# Antibody substitutions against a Lentinula BRCT domain-containing protein

Target, the BRCT domain-containing protein from Lentinula (possibly a single domain of it): MLFKDLKGCFSPLISASVLSCWVQNGGAIMQYEPEFFHTSCFFCAGMDDPWVKQLSEKSVTVLHASWVSRCVEKQFSCDS

Starting Fv, with the heavy chain (HC) and light chain (LC) each numbered sequentially: VH: QVQLQESGAEVMKPGASVKISCKATGYAFTYFKIEWMKQRPGGGLEYIGEIRLYDGSTYYNEKFKGKATFTADTSSNTAYMQLSSLTSEDSAVYYCARSWNNIDYWGQGTTLTVSS VL: DIELTQSPATLSVTPGDSVSLSCRASQSVEVVLHWYQQKSHEPPRLLIKYAKTLESGIPSRFSGSGSGTDFTLSINSVETEDFGMYFCGQNYDKPLTFGGGTKLEIK

Predicted starting complex, target first:
């Protein structure tokens, strides 16, 4: 599966279809908990997503959620 | 460990108001949402709405607009639901639940009985 | 509102049996469908999220499948602690909705 063994934490603003796409392709959805920050990819709705401000304080890498759909469209897992 | 502790059972008269509390421990309260549900005798679960603690916004199911009001006190990690103008139709168990992208932990429930 | 219809309403089994519980949605919820267990006098507990993902701490005898409108919760070799109510719930679209439940009881 395209996202096998990948763990993702998603902004509450992310559409259900993106979450569905992630799960259908093997991705795990992780809770927003400090102990998981270093093992999770973080996905936001854009730079105006209020959640992005909280994440900048956590020193984590944040991707736009459209990355999920783009990886499925291209049929490969992008390194992030 | 995540815990949601709701206030105790209430017996109320028609026309009164009640405020149910939901105290959160074991996680970063202001990062999450609190969802509220009603469960009548016979087991059906009904969604009342939610409060998003990270920005204070609320959503109410149309069925409960004017009936339920959500507030929170972030200094005590407690969410509240007020039910107004109580009728016998409001007799149920009320749950709070934590949510980020999905509901994962539920409170123990608050039994409300509305009788004359 | 998205209606979830669970069947059967009651399932009577002997410990050790394997069972399947059905949940059908009135329109597609893709995989945004979750399963909850509610034992007598207890709050619901999350078992399966996003149709098939087992929640941490839940025994591996539980599994989920389906997408779109048809979903199944399976219990391989039912144990005595598994008796109770099972609900499906969706948060694909608001308002959130739940199925009417399936009661799993001892035969």
């Amino acid at each position: 599966m395209l996202f096998k063994d990948l763990k993702g934490c998603f902004s509450p603003l992310i559409s259900a279809s993106v979450l569905s796409c992630w799960v259908q392709n093997g991705g795990a959805i992780m809770q927003y908990e400090p102990e998981f920050f270093h093992t999770s990819c973080f996905f936001c709705a854009g730079m105006d997503d209020p959640w992005v401000k909280q994440l900048s304080e956590k020193s984590v890498t944040v991707l736009h959620a459209s990355w999920v759909s783009r990886c499925v469209e291209k049929q490969f897992s992008c390194d992030s | 460990q995540v815990q949601l502790q709701e206030s105790g059972a209430e017996v109320m008269k028609p026309g009164a108001s009640v405020k149910i509390s939901c105290k959160a421990t074991g996680y970063a309260f202001t990062y999450f949402k609190i969802e509220w549900m009603k469960q009548r005798p016979g087991g059906g679960l009904e969604y009342i709405g939610e409060i998003r603690l990270y920005d204070g916004s609320t959503y109410y199911n149309e069925k409960f607009k004017g009936k339920a009001t959500f507030t929170a006190d972030t200094s005590s990690n407690t969410a509240y639901m007020q039910l107004s103008s109580l009728t016998s139709e409001d007799s149920a168990v009320y749950y709070c639940a934590r949510s980020w992208n999905n509901i994962d932990y539920w409170g123990q429930g608050t039994t409300l009985t509305v009788s004359s | 509102d998205i209606e979830l219809t669970q069947s059967p309403a009651t399932l009577s089994v002997t410990p050790g049996d394997s069972v399947s519980l059905s949940c059908r949605a009135s329109q597609s919820v893709e995989v945004v469908l979750h399963w909850y267990q509610q034992k007598s006098h207890e709050p619901p507990r999350l078992l399966i999220k996003y149709a098939k993902t087992l929640e941490s701490g839940i025994p591996s005898r539980f599994s989920g499948s389906g997408s779109g409108t048809d979903f199944t919760l399976s219990i391989n070799s039912v144990e005595t602690e598994d008796f109770g109510m099972y609900f499906c719930g969706q948060n694909y679209d608001k308002p959130l909705t739940f199925g009417g439940g399936t009661k799993l009881e001892i035969k």

All structures and binding outcomes here were predicted computationally rather than measured.

## Trial 1: LC E30D + V31L

LC E30D + V31L had far lower predicted affinity than the starting design, which remained the working design. In CDR-L1, LC Glu30 had hydrogen bonded to target Ser17 and Ser20, while LC Val31 lay against target Ser20, Val23 and Gln24. The variant could not be placed reliably, leaving no new contacts to interpret. Shorter reach or a differently shaped neighbor might have spoiled the fit.

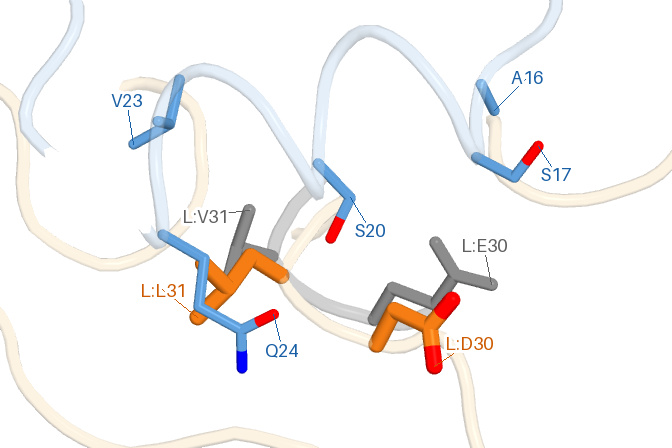
LC E30D + V31L near target Ser17, Ser20, Val23 and Gln24, with old side chains gray, new ones orange and target residues blue. The close-ups each come from a single predicted structure, whose polar contacts are dashed; some don't hold up in repeat predictions, and the text doesn't count them.

## Trial 2: HC W100F

The model suggested that HC W100F left affinity about where it was, and it was not kept. In CDR-H3, HC Trp100 had hydrogen bonded to the target Phe10 backbone amid target Pro12, Tyr32 and Trp51. Phenylalanine, which has no side-chain donor, lost the bond but kept those neighbors and added target Ser11. The indole was apparently dispensable.

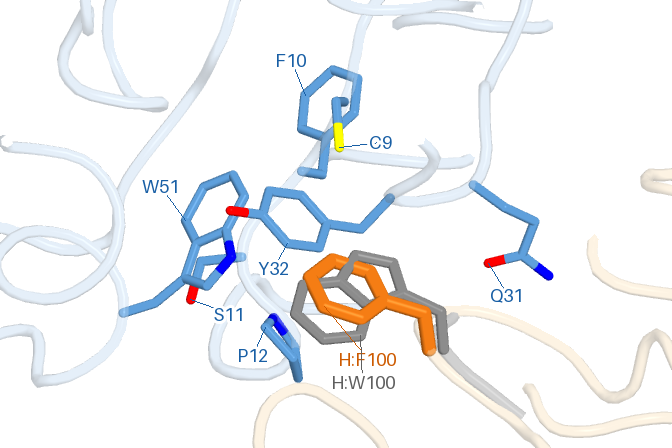
HC W100F among target Phe10, Pro12, Tyr32 and Trp51.

## Trial 3: HC A28T + N102Y

HC A28T + N102Y was expected to bind more strongly and became the working design. Neither original residue had touched the target consistently, nor did the new HC Thr28 in CDR-H1. HC Tyr102 in CDR-H3, however, rested against target Gln31. That added surface plausibly outweighed lost contacts to target Gln54 and Ile29, though neither substitution was tried alone.

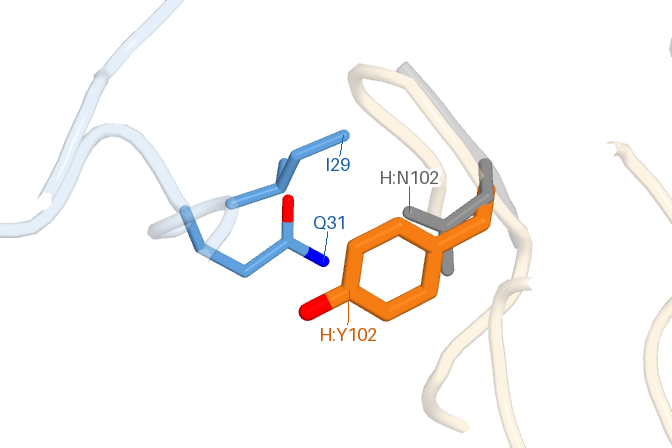
HC N102Y beside target Ile29 and Gln31.

## Trial 4: HC F32Y + LC V32N

HC F32Y + LC V32N was a predicted step back and was dropped. In CDR-H1, HC Phe32 had leaned on target Gln31 and Glu33, whereas tyrosine hydrogen bonded to the target Tyr32 backbone. LC Val32 had covered target Ala16, which the more polar asparagine only grazed, and the LC Val31 backbone lost its bond to target Ser20. One new hydrogen bond seemingly could not offset a looser CDR-L1.

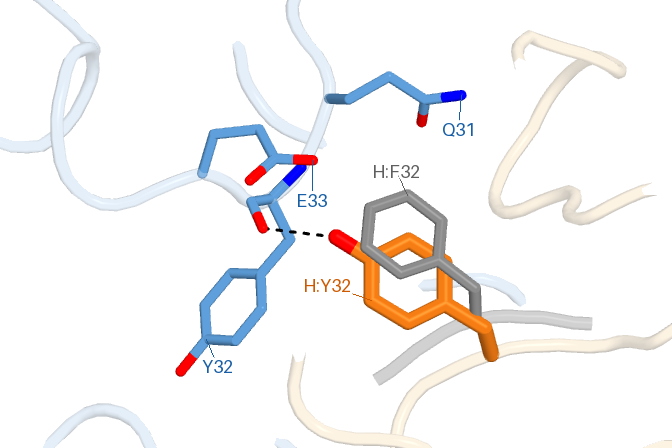
HC F32Y beside target Gln31, Tyr32 and Glu33.

## Trial 5: HC Y54F + LC E30A

Next to the working design, HC Y54F + LC E30A was predicted to bind worse and was set aside. In CDR-H2, HC Phe54 kept the tyrosine's contact with target Pro12 and added target Pro50. LC Ala30 could not replace the glutamate's hydrogen bonds to target Ser17 and Ser20, and the LC Val31 backbone bond went too. Those losses looked the likelier cause, although the pairing left that unproven.

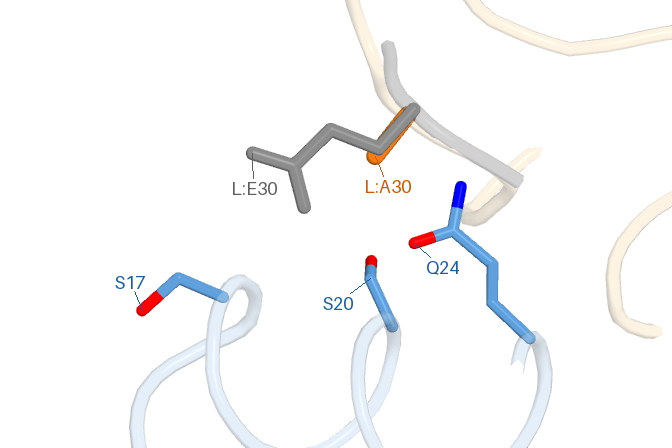
LC E30A facing target Ser17, Ser20 and Gln24.

## Trial 6: HC Y31M

With HC Y31M, modelled binding weakened, so the tyrosine stayed. This CDR-H1 residue had touched target Tyr32, and the flexible methionine also reached target Trp51 and Gln54. The broader contact did not explain the decline.

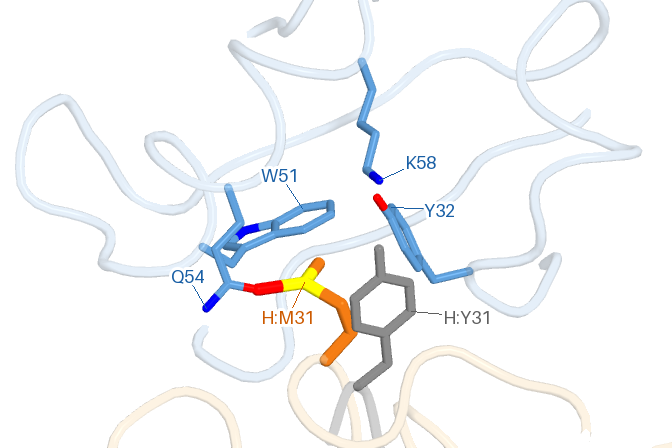
HC Y31M near target Tyr32, Trp51 and Gln54.

## Trial 7: HC W100Q

HC W100Q had higher predicted affinity than the working design and replaced it. Glutamine preserved the tryptophan's hydrogen bond to the target Phe10 backbone and its contacts with target Pro12 and Trp51. It added a bond to the target Tyr32 backbone, while its own backbone bonded to target Gln31. CDR-H1 also gained hydrogen bonds, from HC Thr30 to target Gln54 and from the HC Tyr31 backbone to target Trp51. A slim amide that both donates and accepts probably suited these exposed backbone groups better than either aromatic ring.

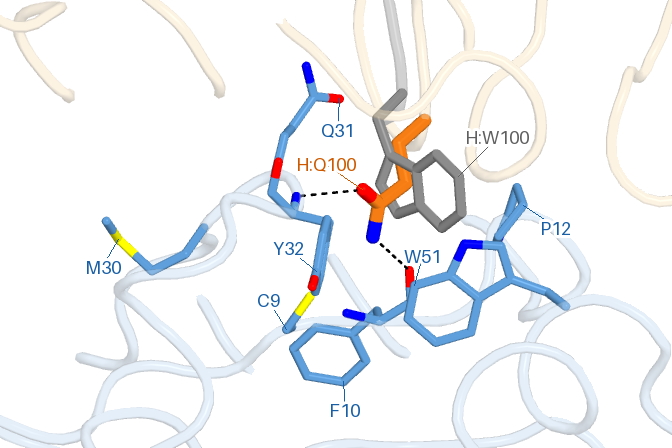
HC W100Q among target Phe10, Pro12, Gln31, Tyr32 and Trp51.

## Trial 8: HC Y54L + Y102R

The model suggested that HC Y54L + Y102R lowered affinity, and both tyrosines were retained. HC Tyr54 had covered target Pro12, Leu13 and Trp51, while leucine shifted toward target Pro50, Trp51 and Gln54. HC Arg102 hydrogen bonded to target Gln31 without the ring's close fit. Despite new contacts elsewhere, the recently gained CDR-H1 bonds disappeared. Either ring might have been helping to seat the heavy chain.

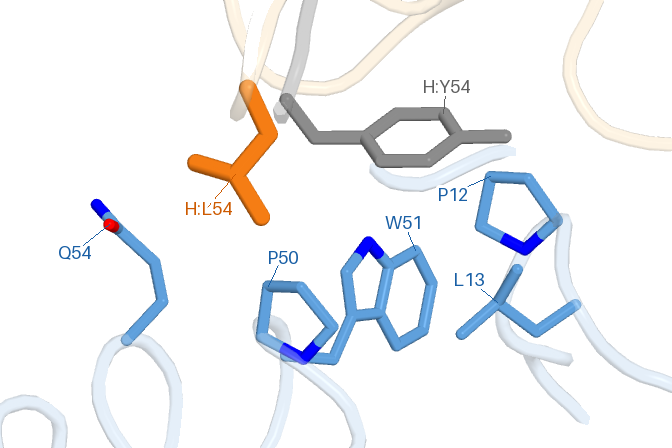
HC Y54L near target Pro12, Leu13, Pro50, Trp51 and Gln54.

## Trial 9: HC N101R

HC N101R was expected to bind much more weakly than the working design and was discarded. In CDR-H3, HC Asn101 had hydrogen bonded to the target Phe10 backbone beside target Leu19 and Ile29. Arginine instead reached the backbone of target Ser11, Pro12 and Ile14, while CDR-H1 lost bonds to target Trp51 and Gln54. Fitting a long, charged side chain into this partly hydrophobic spot may have cost more than its new bonds returned.

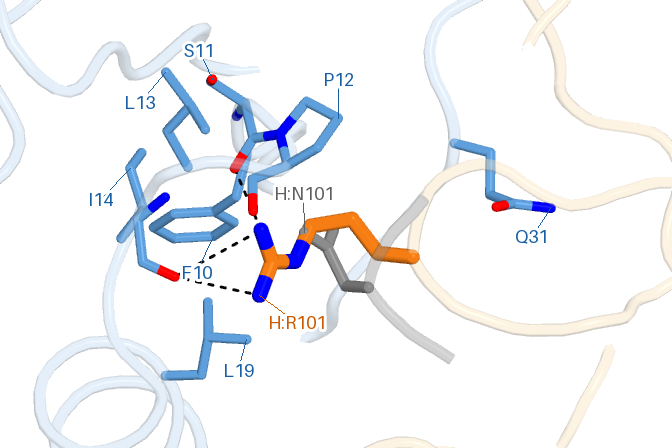
HC N101R near target Phe10, Ser11, Pro12, Ile14 and Leu19.

## Trial 10: HC Y31M + LC Y92F

HC Y31M + LC Y92F was a predicted improvement and became the working design. HC Met31 kept the tyrosine's contacts with target Tyr32, Gln54 and Leu55 and its backbone bond to target Trp51, and now nestled against that tryptophan too. HC Thr28 also reached target Tyr32. In CDR-L3, LC Tyr92 had rested on target Ala16, which phenylalanine only brushed.

Methionine had fared worse in trial 6, so the difference could have come from the LC substitution, from having HC Gln100 in place, or from both.

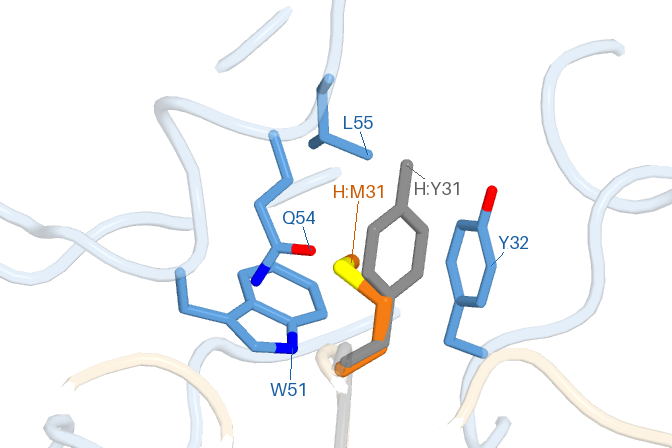
HC Y31M among target Tyr32, Trp51, Gln54 and Leu55.

## Trial 11: HC T28V + LC Y50F

HC T28V + LC Y50F was predicted to bind about as well as the working design and was not adopted. HC Val28 kept the threonine's contact with target Tyr32 and added target Pro34. In CDR-L2, LC Phe50 covered target Leu19, Val23 and Ile29 just as tyrosine had. Neither hydroxyl seemed necessary at these largely nonpolar contacts.

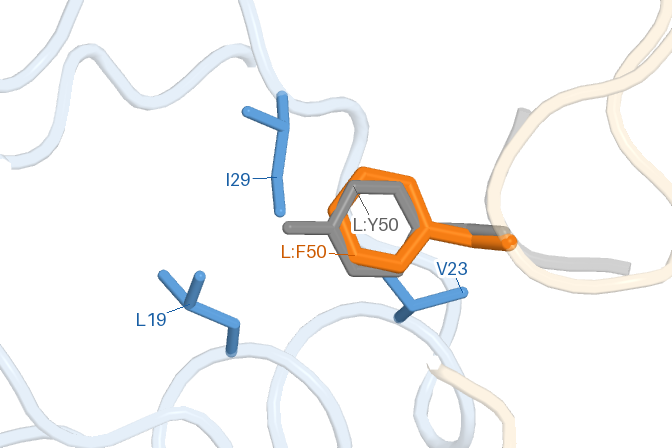
LC Y50F against target Leu19, Val23 and Ile29.

## Trial 12: LC F92W

With LC F92W, predicted binding held steady, and phenylalanine stayed. The larger ring settled onto target Ala16 and Ser17, which phenylalanine had only skimmed. Meanwhile, LC Glu30 exchanged its bond to target Ser17 for one to target Gln24, so gains and losses may have cancelled.

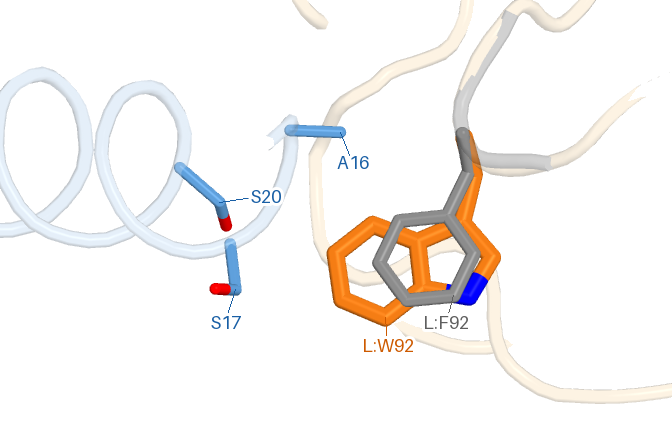
LC F92W beside target Ala16, Ser17 and Ser20.

## Trial 13: HC N101S + LC N91Q

HC N101S + LC N91Q had similar predicted affinity to the working design and was not carried forward. HC Ser101 kept the backbone bond to target Gln31 but lost the asparagine's contacts with target Phe10, Leu19 and Ile29. HC Tyr102 picked up target Ile29, perhaps compensating. LC residue 91 in CDR-L3 stayed at the fringe of target Ala16. The asparagine's bond to target Phe10 thus appeared nonessential.

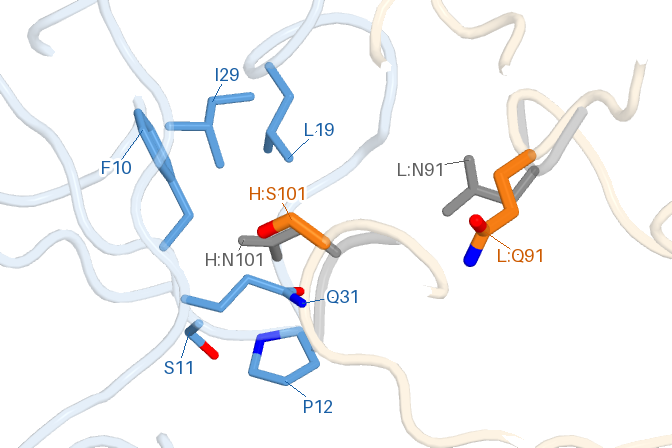
HC N101S + LC N91Q, shown with target Phe10, Leu19, Ile29 and Gln31.

## Trial 14: HC F32L + D104A

The model suggested that HC F32L + D104A left affinity essentially unchanged, so the working design stood. HC Leu32 gave up the ring's contacts with target Gln31 and Tyr32, and HC Ala104 in CDR-H3 lost the aspartate's hydrogen bond to target Gln31. Among other rearrangements, HC Arg98 formed a salt bridge with target Glu33. Removing the nearby negative charge may have freed it to do so, offsetting the losses.

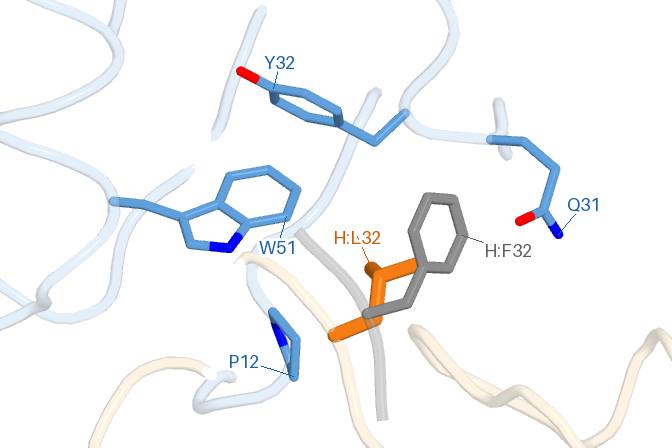
HC F32L near target Pro12, Gln31, Tyr32 and Trp51.

## Trial 15: HC N101I + LC E30T

HC N101I + LC E30T was expected to bind far more weakly and was rejected. HC Ile101 still lay against target Leu19 and Ile29 but no longer hydrogen bonded to target Phe10. LC Thr30 bonded to target Ser20 without reaching target Ser17, and LC Val32 lost target Ala16. Since serine at HC 101 had been tolerated without the target Phe10 bond, isoleucine's branched bulk or the shortened LC side chain seemed the more likely cause.

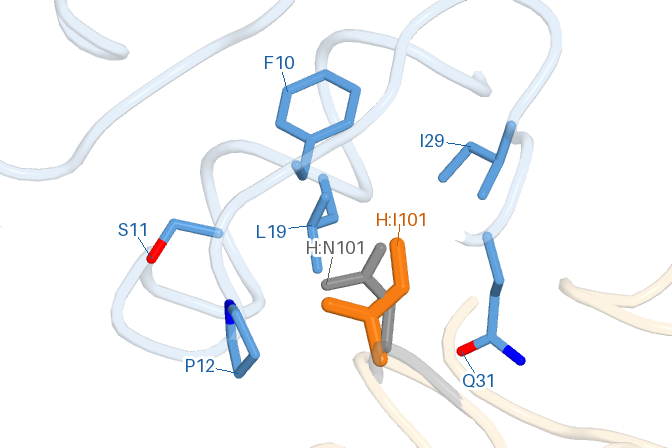
HC N101I near target Phe10, Leu19, Ile29 and Gln31.

## What the predictions favor for this target

The best design came from trial 10 and carried HC A28T + Y31M + W100Q + N102Y and LC Y92F. It had a confidently modelled interface and was predicted to bind far better than the starting design.

Its sequence: VH: QVQLQESGAEVMKPGASVKISCKATGYTFTMFKIEWMKQRPGGGLEYIGEIRLYDGSTYYNEKFKGKATFTADTSSNTAYMQLSSLTSEDSAVYYCARSQNYIDYWGQGTTLTVSS VL: DIELTQSPATLSVTPGDSVSLSCRASQSVEVVLHWYQQKSHEPPRLLIKYAKTLESGIPSRFSGSGSGTDFTLSINSVETEDFGMYFCGQNFDKPLTFGGGTKLEIK

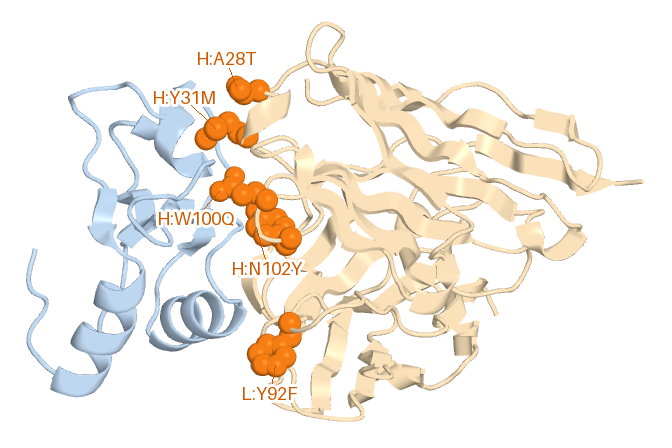
The final complex, with the target pale blue, the binder pale orange and side chains that differ from the start as orange spheres.

In CDR-H3, the predictions favored glutamine at HC 100, bridging the target Phe10 and Tyr32 backbones, which was the only gain traced to a single substitution. HC 101 accepted small, polar asparagine or serine. Tyrosines at HC 102 and HC 54 suited target Gln31 and the surface around target Pro12, though that evidence came from paired substitutions. Methionine at HC 31 fitted against target Trp51 but was favored only alongside HC Gln100 and LC Phe92.

On the light chain, the predictions favored glutamate at LC 30 for target Ser17 and Ser20, valines at LC 31 and 32 against the same helix, and an aromatic ring at LC 50 over target Leu19, Val23 and Ile29. HC 28, HC 104 and LC 92 looked more forgiving.

The predictions argued against arginine, and possibly other bulky residues, at HC 101. They also disfavored every variant that shortened LC Glu30, though each carried a second substitution. Extra contacts alone were a poor guide, especially when they came at the expense of hydrogen bonds from CDR-H1 or CDR-L1.